Researcher: The target is poxvirus glutaredoxin-1: MAQKFVTDKIKEDRITLFIKEGCPFCKRAIDFLTQRQFRKYKLSIYDIAEFKQEHELRDYFYTSTGANTVPRIFIGLTSIGGYSDMIELYQTGELYDMISVAKC

The starting minibinder is: VEELVREVVRLIRENGLTSPEDWEDVFMNGLEEYVRTNGASKEERREYARLAREAMRELAAAA

In silico complex, binder last:
């Protein structure tokens, strides 16, 4: 069930965020990805509260992406990890490379 | 690591988080960020975990 929840929502043509309302690192990720330089890319945001069994979803994130924290960030179908992972990729220039490889 | 735990507690309070699951999430995100910048030994990770658990007990008692 958790896998289907995630795979139904991630798409090749967009950036997908899994967040939880009130989480400060999720707010940072949303603020970052809504800046002007990312305006042309599709951004989908899903609150993990939408999934009934939060523990099960976090366990799936841990086994599939390496961490059970939110935000969980996907460029197309590829996990890039969480907020700190995204910022590092941005600082090295790799984030844009990944976006261009995906159909975003 | 004591400073990092204090910063995370401040974030938890500033954002009005009242659930232990949410507290744990912020503590883990904070550690992930710290490790990316500074690295952390096994001892530092254990000390952080101990201090985080202590901080969460204090947060729960204040609720």
């Amino acid at each position: 069930m958790a896998q289907k929840f995630v795979t139904d929502k991630i798409k090749e043509d967009r950036i997908t965020l899994f967040i939880k309302e009130g989480c400060p690192f999720c707010k940072r990720a949303i603020d970052f990805l809504t800046q002007r330089q990312f305006r042309k890319y599709k951004l989908s945001i899903y609150d993990i509260a939408e999934f009934k069994q939060e523990h099960e979803l976090r366990d799936y994130f841990y086994t599939s992406t390496g961490a059970n924290t939110v935000p969980r960030i996907f460029i197309g179908l590829t996990s890039i990890g969480g907020y700190s992972d995204m910022i590092e990729l941005y600082q090295t220039g790799e984030l844009y490379d990944m976006i261009s490889v995906a159909k975003c | 690591v004591e400073e990092l735990v204090r910063e995370v507690v401040r974030l938890i309070r500033e954002n009005g988080l009242t659930s232990p699951e949410d507290w744990e999430d912020v503590f883990m995100n904070g550690l992930e960020e710290y490790v990316r910048t500074n690295g952390a030994s096994k001892e530092e990770r254990r000390e952080y975990a101990r201090l985080a658990r202590e901080a969460m007990r204090e947060l729960a008692a204040a609720a």

Modeller: All structures and outcomes here are computed predictions, with no laboratory measurement behind them.

Researcher: What happens with the binder changes L17H and D25A?

Modeller: The variant scores far below the starting design, which remains the parent sequence, and has no reliable placement on the target. In the parent, loop residue L17 rests on the target's G22. D25, in helix 2, forms a salt bridge with the target's R58, lies against T69 and hydrogen-bonds to the V70 backbone. Alanine cannot make those polar bonds, but either change could be responsible.

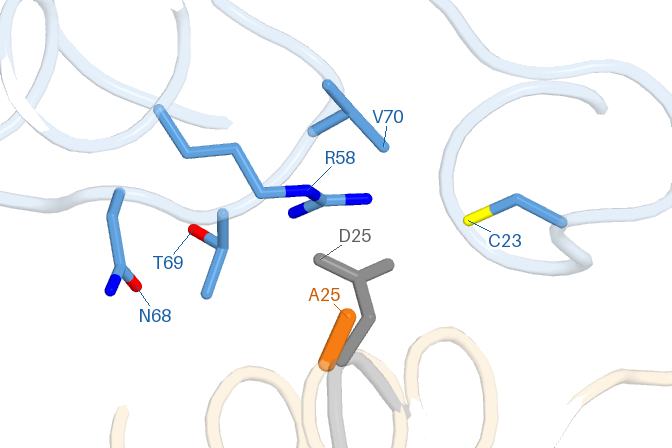
D25A overlaid on the parent's pose, with the old side chain gray, the new one orange and target residues, including R58, T69 and V70, blue. Here and below, any dashes link polar atoms that lie close in one sampled model; the description keeps to bonds found in a majority of the models.

Researcher: And E21K with D22L, in helix 2?

Modeller: Predicted binding is much weaker. The parent's E21 hydrogen-bonds to the target's H55, its D22 pairs with the target's K20, and both lie near the target's acidic E54. Removing those acids might ease repulsion, but the new lysine could end up near the target's positive R58. Without a trustworthy complex, that is speculation.

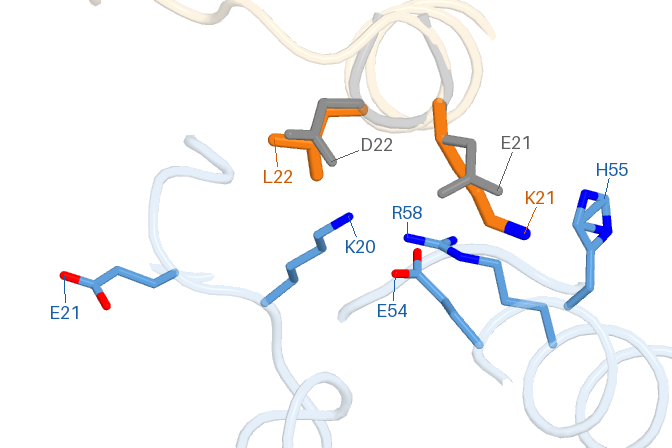
E21K and D22L overlaid on the parent's pose, near the target's K20, E54, H55 and R58.

Researcher: What about L11F, in helix 1?

Modeller: The calculation strongly disfavors it and finds no convincing docking. L11 only grazes the target's P24, F25 and R28, so its contacts explain little. A bulkier ring may disturb how the binder's helices fit together.

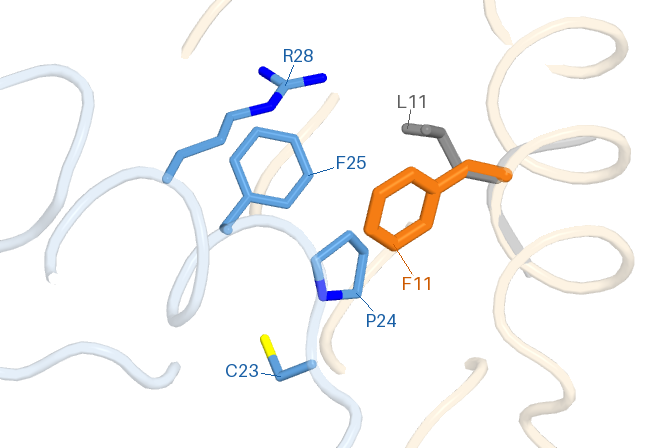
L11F overlaid on the parent's pose, beside the target's P24, F25 and R28.

Researcher: How do D22S and E32K fare together?

Modeller: They score far below the parent sequence, leaving the binding mode uncertain. Serine gives up the charge that pairs with the target's K20. E32, in helix 2, only brushes the target's A67, T69 and S84, and lysine reverses its charge. The two effects cannot be separated here.

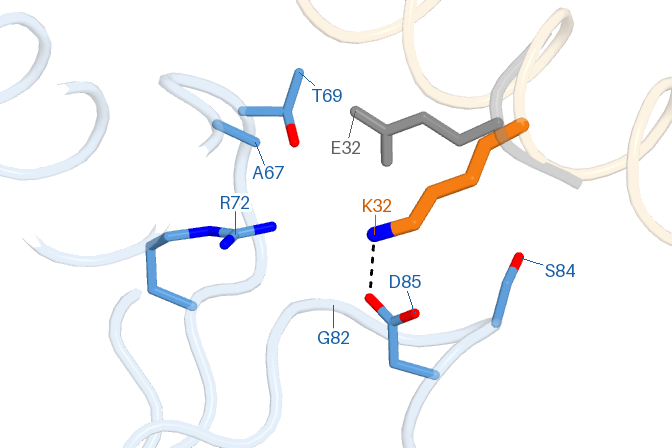
E32K near the target's A67, T69, R72, S84 and D85.

Researcher: Suppose the changes are D22Y and V26I?

Modeller: Predicted binding is far weaker, with no dependable arrangement of the chains. V26, in helix 2, nestles against the target's P24 and F25, a nonpolar patch where isoleucine might be too large. Tyrosine could also crowd the target's K20.

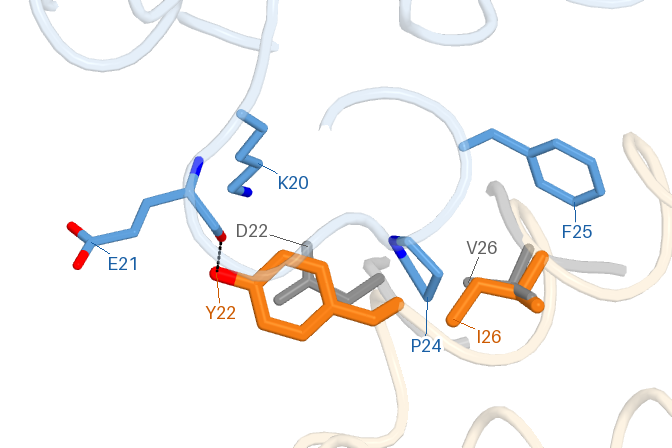
D22Y and V26I with the target's K20, P24 and F25.

Researcher: What does E21Y do alone?

Modeller: It scores about level with the parent sequence, which stays. Tyrosine gives up the hydrogen bond to the target's H55 but removes an acid near E54 and spreads against E54, H55 and R58. Elsewhere, the binder's R36 loses its salt bridges to the target's D85 and E88, while the binder's E33 gains a backbone hydrogen bond with the target's S84. Gains and losses may cancel.

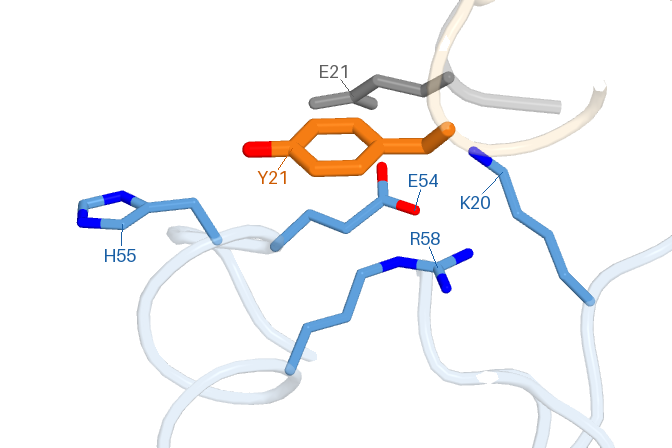
E21Y with the target's K20, E54, H55 and R58.

Researcher: And D22E?

Modeller: Predicted binding is essentially unchanged, and the change is not kept. The longer acid still forms the salt bridge with the target's K20. Neither it nor the binder's E21 now sits close to the target's E54, but that relief brings no evident benefit.

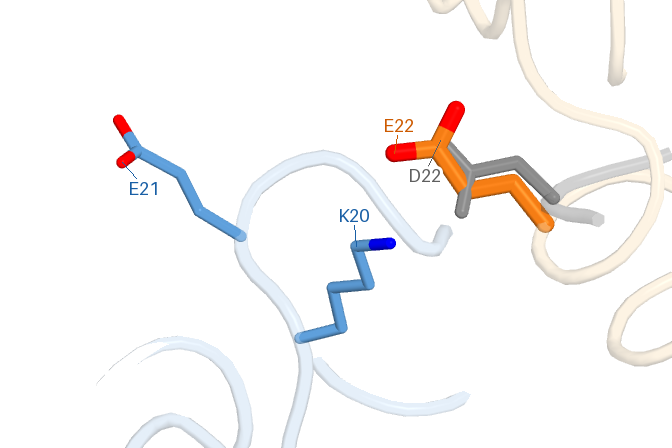
D22E beside the target's K20 and E21.

Researcher: What comes of R36G, further along helix 2?

Modeller: It is heavily disfavored, and the binder has no credible placement. R36 lies across the target's S84, D85 and E88, pairing with the acids. The E21Y variant tolerated losing those salt bridges, so the cost probably also reflects losing the side chain's packing, or glycine loosening the helix.

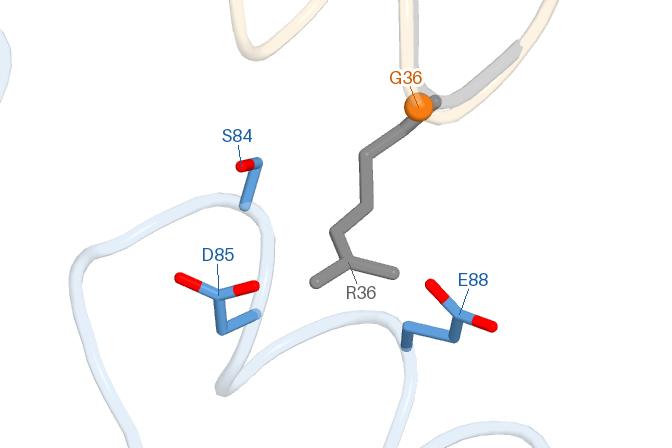
R36G overlaid on the parent's pose, facing the target's S84, D85 and E88.

Researcher: How about G30T, in the same helix?

Modeller: It scores above the parent sequence and takes its place. Threonine, like glycine, only skims the target's F25, so direct contact hardly explains the gain. Replacing a flexible glycine may steady the helix or adjust its seating. The binder's E21 now leans on the target's R58 and is clear of E54, and R36 adds a hydrogen bond to the target's S84, although V26 loses its contact with F25.

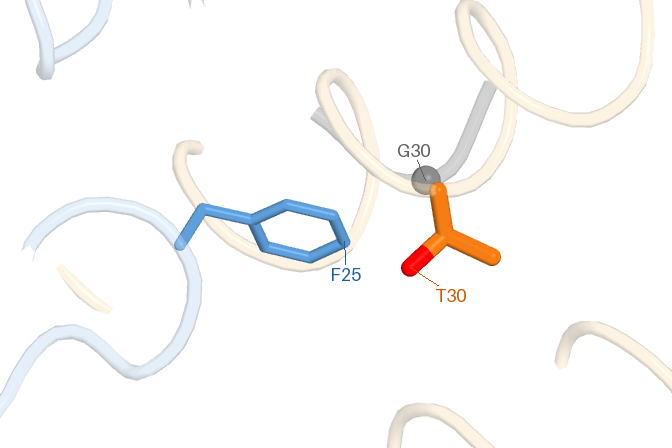
G30T next to the target's F25.

Researcher: With T30 in place, what does L11A do?

Modeller: Predicted binding becomes much weaker. Leucine's faint contact with the target's R28 disappears, and the binder's E21 and D25 stop resting on the target's R58 and T69, respectively. Since both larger and smaller residues fare badly, L11 may support the shape of the binding surface.

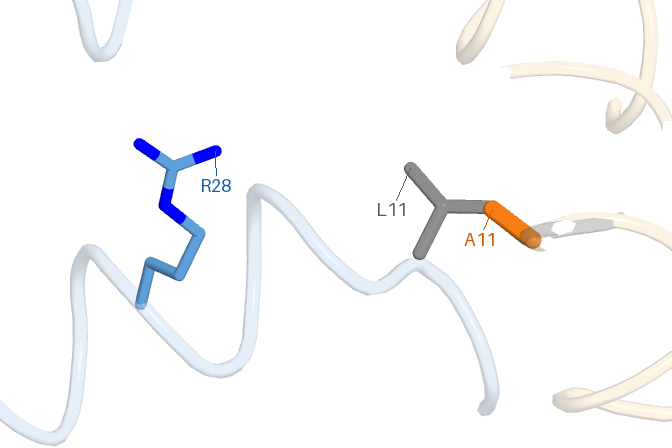
L11A with the target's R28.

Researcher: And E24A with D25N?

Modeller: The calculation shows no real preference, so the parent sequence stays. Binder position 24 makes no lasting target contact with either residue. Asparagine at 25 trades the salt bridge to the target's R58 for a hydrogen bond, keeps the bond to the V70 backbone and lies against T69 and V70. Hydrogen bonding seems to matter more here than charge.

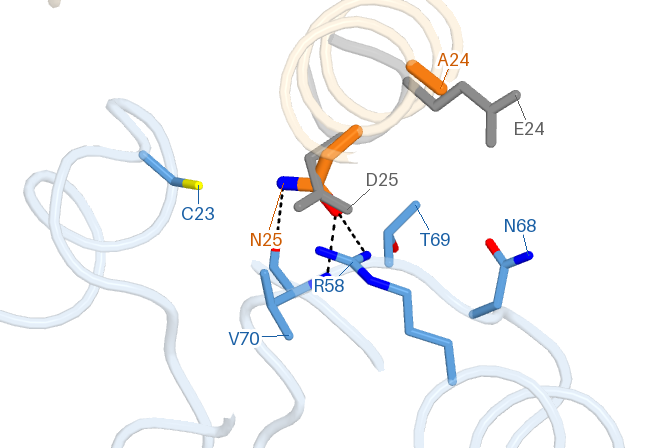
E24A and D25N, with the target's R58, T69 and V70.

Researcher: What is the effect of N29E?

Modeller: The variant scores far below the parent sequence and cannot be docked with confidence. N29, in helix 2, sits against the target's F25 and hydrogen-bonds to the V70 backbone. Glutamate is longer, charged and lacks the amide's hydrogen-bond donor, so it probably suits that site poorly.

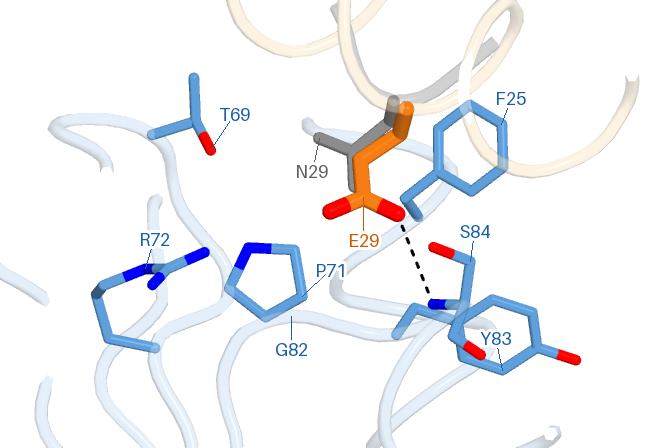
N29E among the target's F25, T69, P71 and Y83.

Researcher: What about E21D and R36T?

Modeller: Predicted binding is weaker. Aspartate at 21 loses the contact with the target's R58 and lies near the like charge of E54. Threonine at 36 still touches the target's E88, but the salt bridges and the hydrogen bond to S84 are gone. Both shortened side chains may contribute.

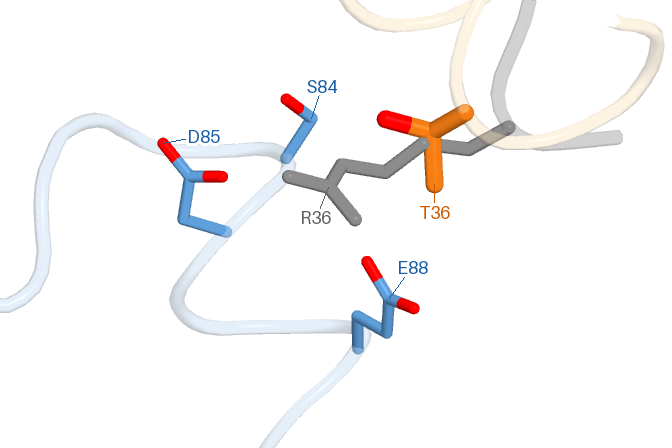
R36T facing the target's S84, D85 and E88.

Researcher: And N29A with T30G?

Modeller: The pair is strongly disfavored, with no well-defined complex. T30G restores the starting glycine, so this is the starting design with only N29A added. That design did dock, which points to alanine's inability to bond to the target's V70 backbone or fill the space beside F25.

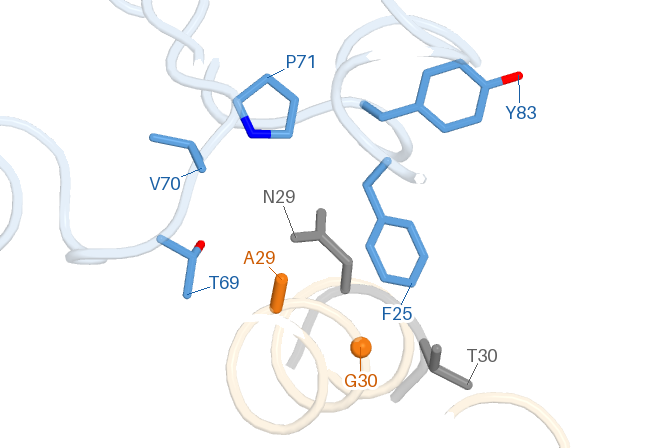
N29A and T30G near the target's F25, V70 and P71.

Researcher: How do D22E and R36D do?

Modeller: They score far below the parent sequence, and the placement is unreliable. D22E alone was neutral on the earlier parent, so suspicion falls on R36D. It puts a short acid where arginine paired with the target's D85 and E88, plausibly turning attraction into repulsion.

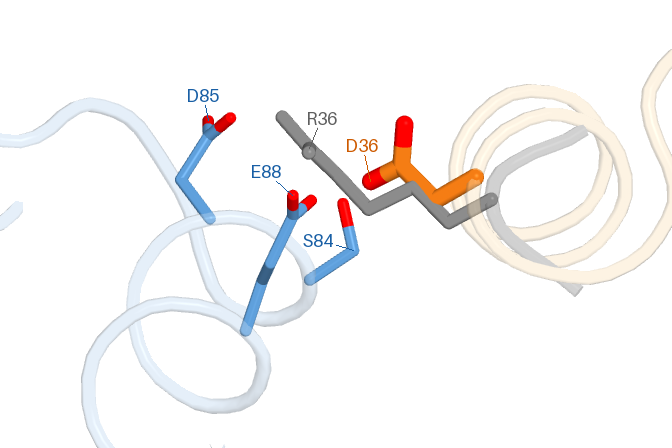
R36D overlaid on the parent's pose, opposite the target's S84, D85 and E88.

Researcher: What if D22G accompanies N29E?

Modeller: Predicted binding is far weaker, without a convincing binding mode. Glycine removes the side chain that meets the target's K20, and glutamate displaces the amide bonded to the target's V70. N29E alone was already very costly, so this says little about D22G.

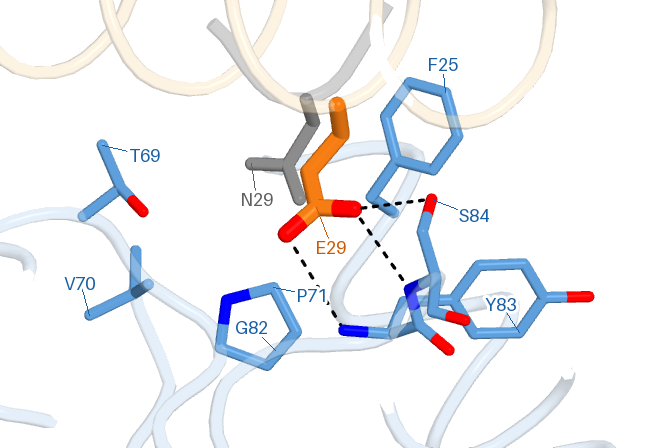
N29E with the target's F25, T69, V70 and Y83.

Researcher: And E21Y together with D22S?

Modeller: The calculation favors this variant, and it becomes the parent sequence. Y21 lies against the target's E54, H55 and R58, where glutamate rested only on R58. S22 keeps just a light touch on the target's K20, but the binder's loop residue S19 now hydrogen-bonds to that lysine, and T30 settles against the target's F25. Broader packing and less negative charge near E54 may both help. Neither change is isolated on this parent, but the salt bridge to K20 appears dispensable.

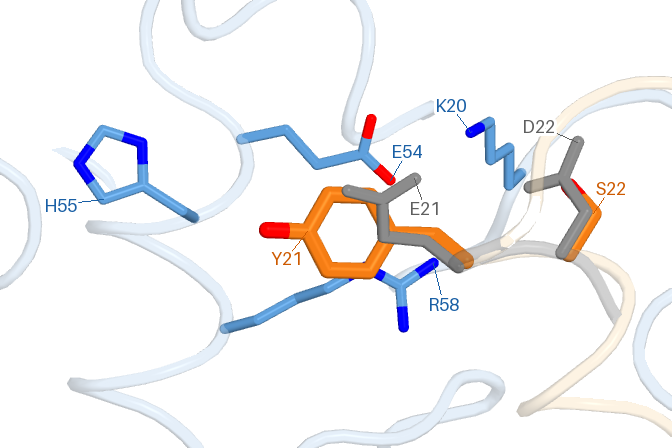
E21Y and D22S with the target's K20, E54, H55 and R58.

Researcher: What does N15R, in helix 1, do?

Modeller: It scores far below the parent sequence. Arginine still rests on the target's P24, and the binder's L11 now does too, but L17 comes away from the target's G22 and T30 from F25. The long side chain may shift how the binder sits.

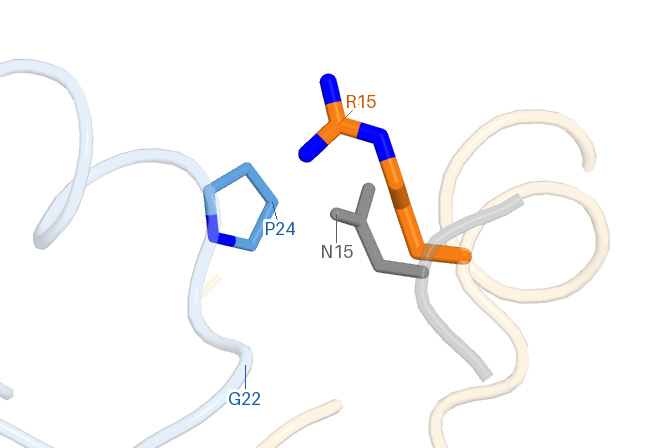
N15R beside the target's G22 and P24.

Researcher: And R57A, in helix 3?

Modeller: Predicted binding stays about the same, and the change is not kept. Neither residue makes a persistent contact with the target, which fits the lack of effect.

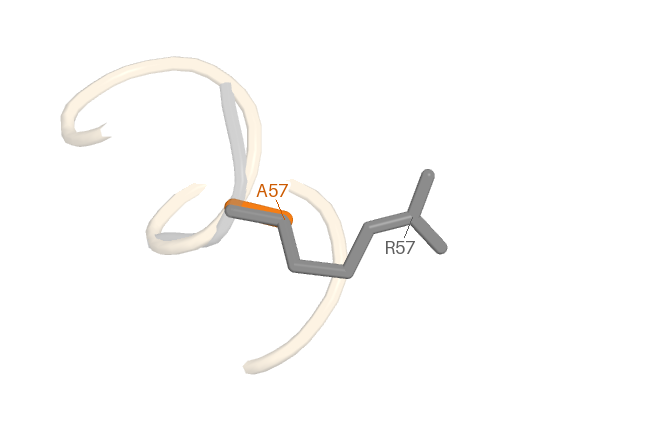
R57A, with no target residue near enough to be drawn.

Researcher: Which design comes out best overall?

Modeller: The one carrying E21Y, D22S and G30T. It scores above the starting design and has a confidently predicted interface: VEELVREVVRLIRENGLTSPYSWEDVFMNTLEEYVRTNGASKEERREYARLAREAMRELAAAA

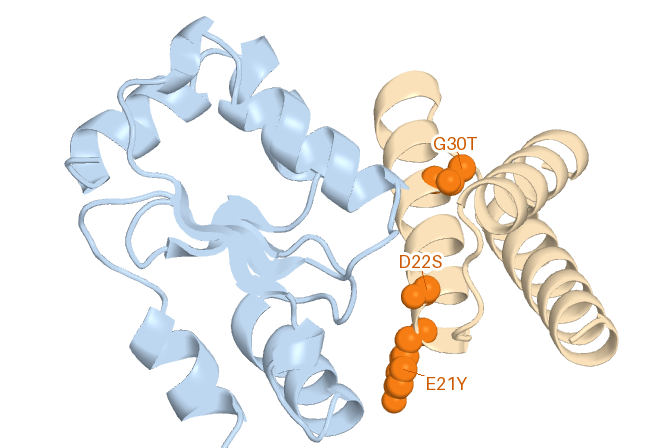
The final complex, with the target pale blue, the binder pale orange and side chains that differ from the start as orange spheres.

Researcher: What does this target want from a binder?

Modeller: The predictions favor an interface carried mainly by helix 2. Binder positions 25 and 29 want short polar side chains that bond to the target's V70 backbone: aspartate or asparagine at 25, and asparagine at 29. Arginine at 36 suits the target's acidic D85 and E88. Threonine is preferred to glycine at 30, beside the target's F25, and tyrosine at 21 with serine at 22 suits the surface around the target's K20, E54, H55 and R58.

The best design also keeps N15 and V26 against the target's P24, L17 against G22, and E33 paired with the target's R28, though only N15 was changed on its own. The calculation argues against phenylalanine or alanine at 11, arginine at 15, glutamate or alanine at 29, and glycine or, probably, an acid at 36.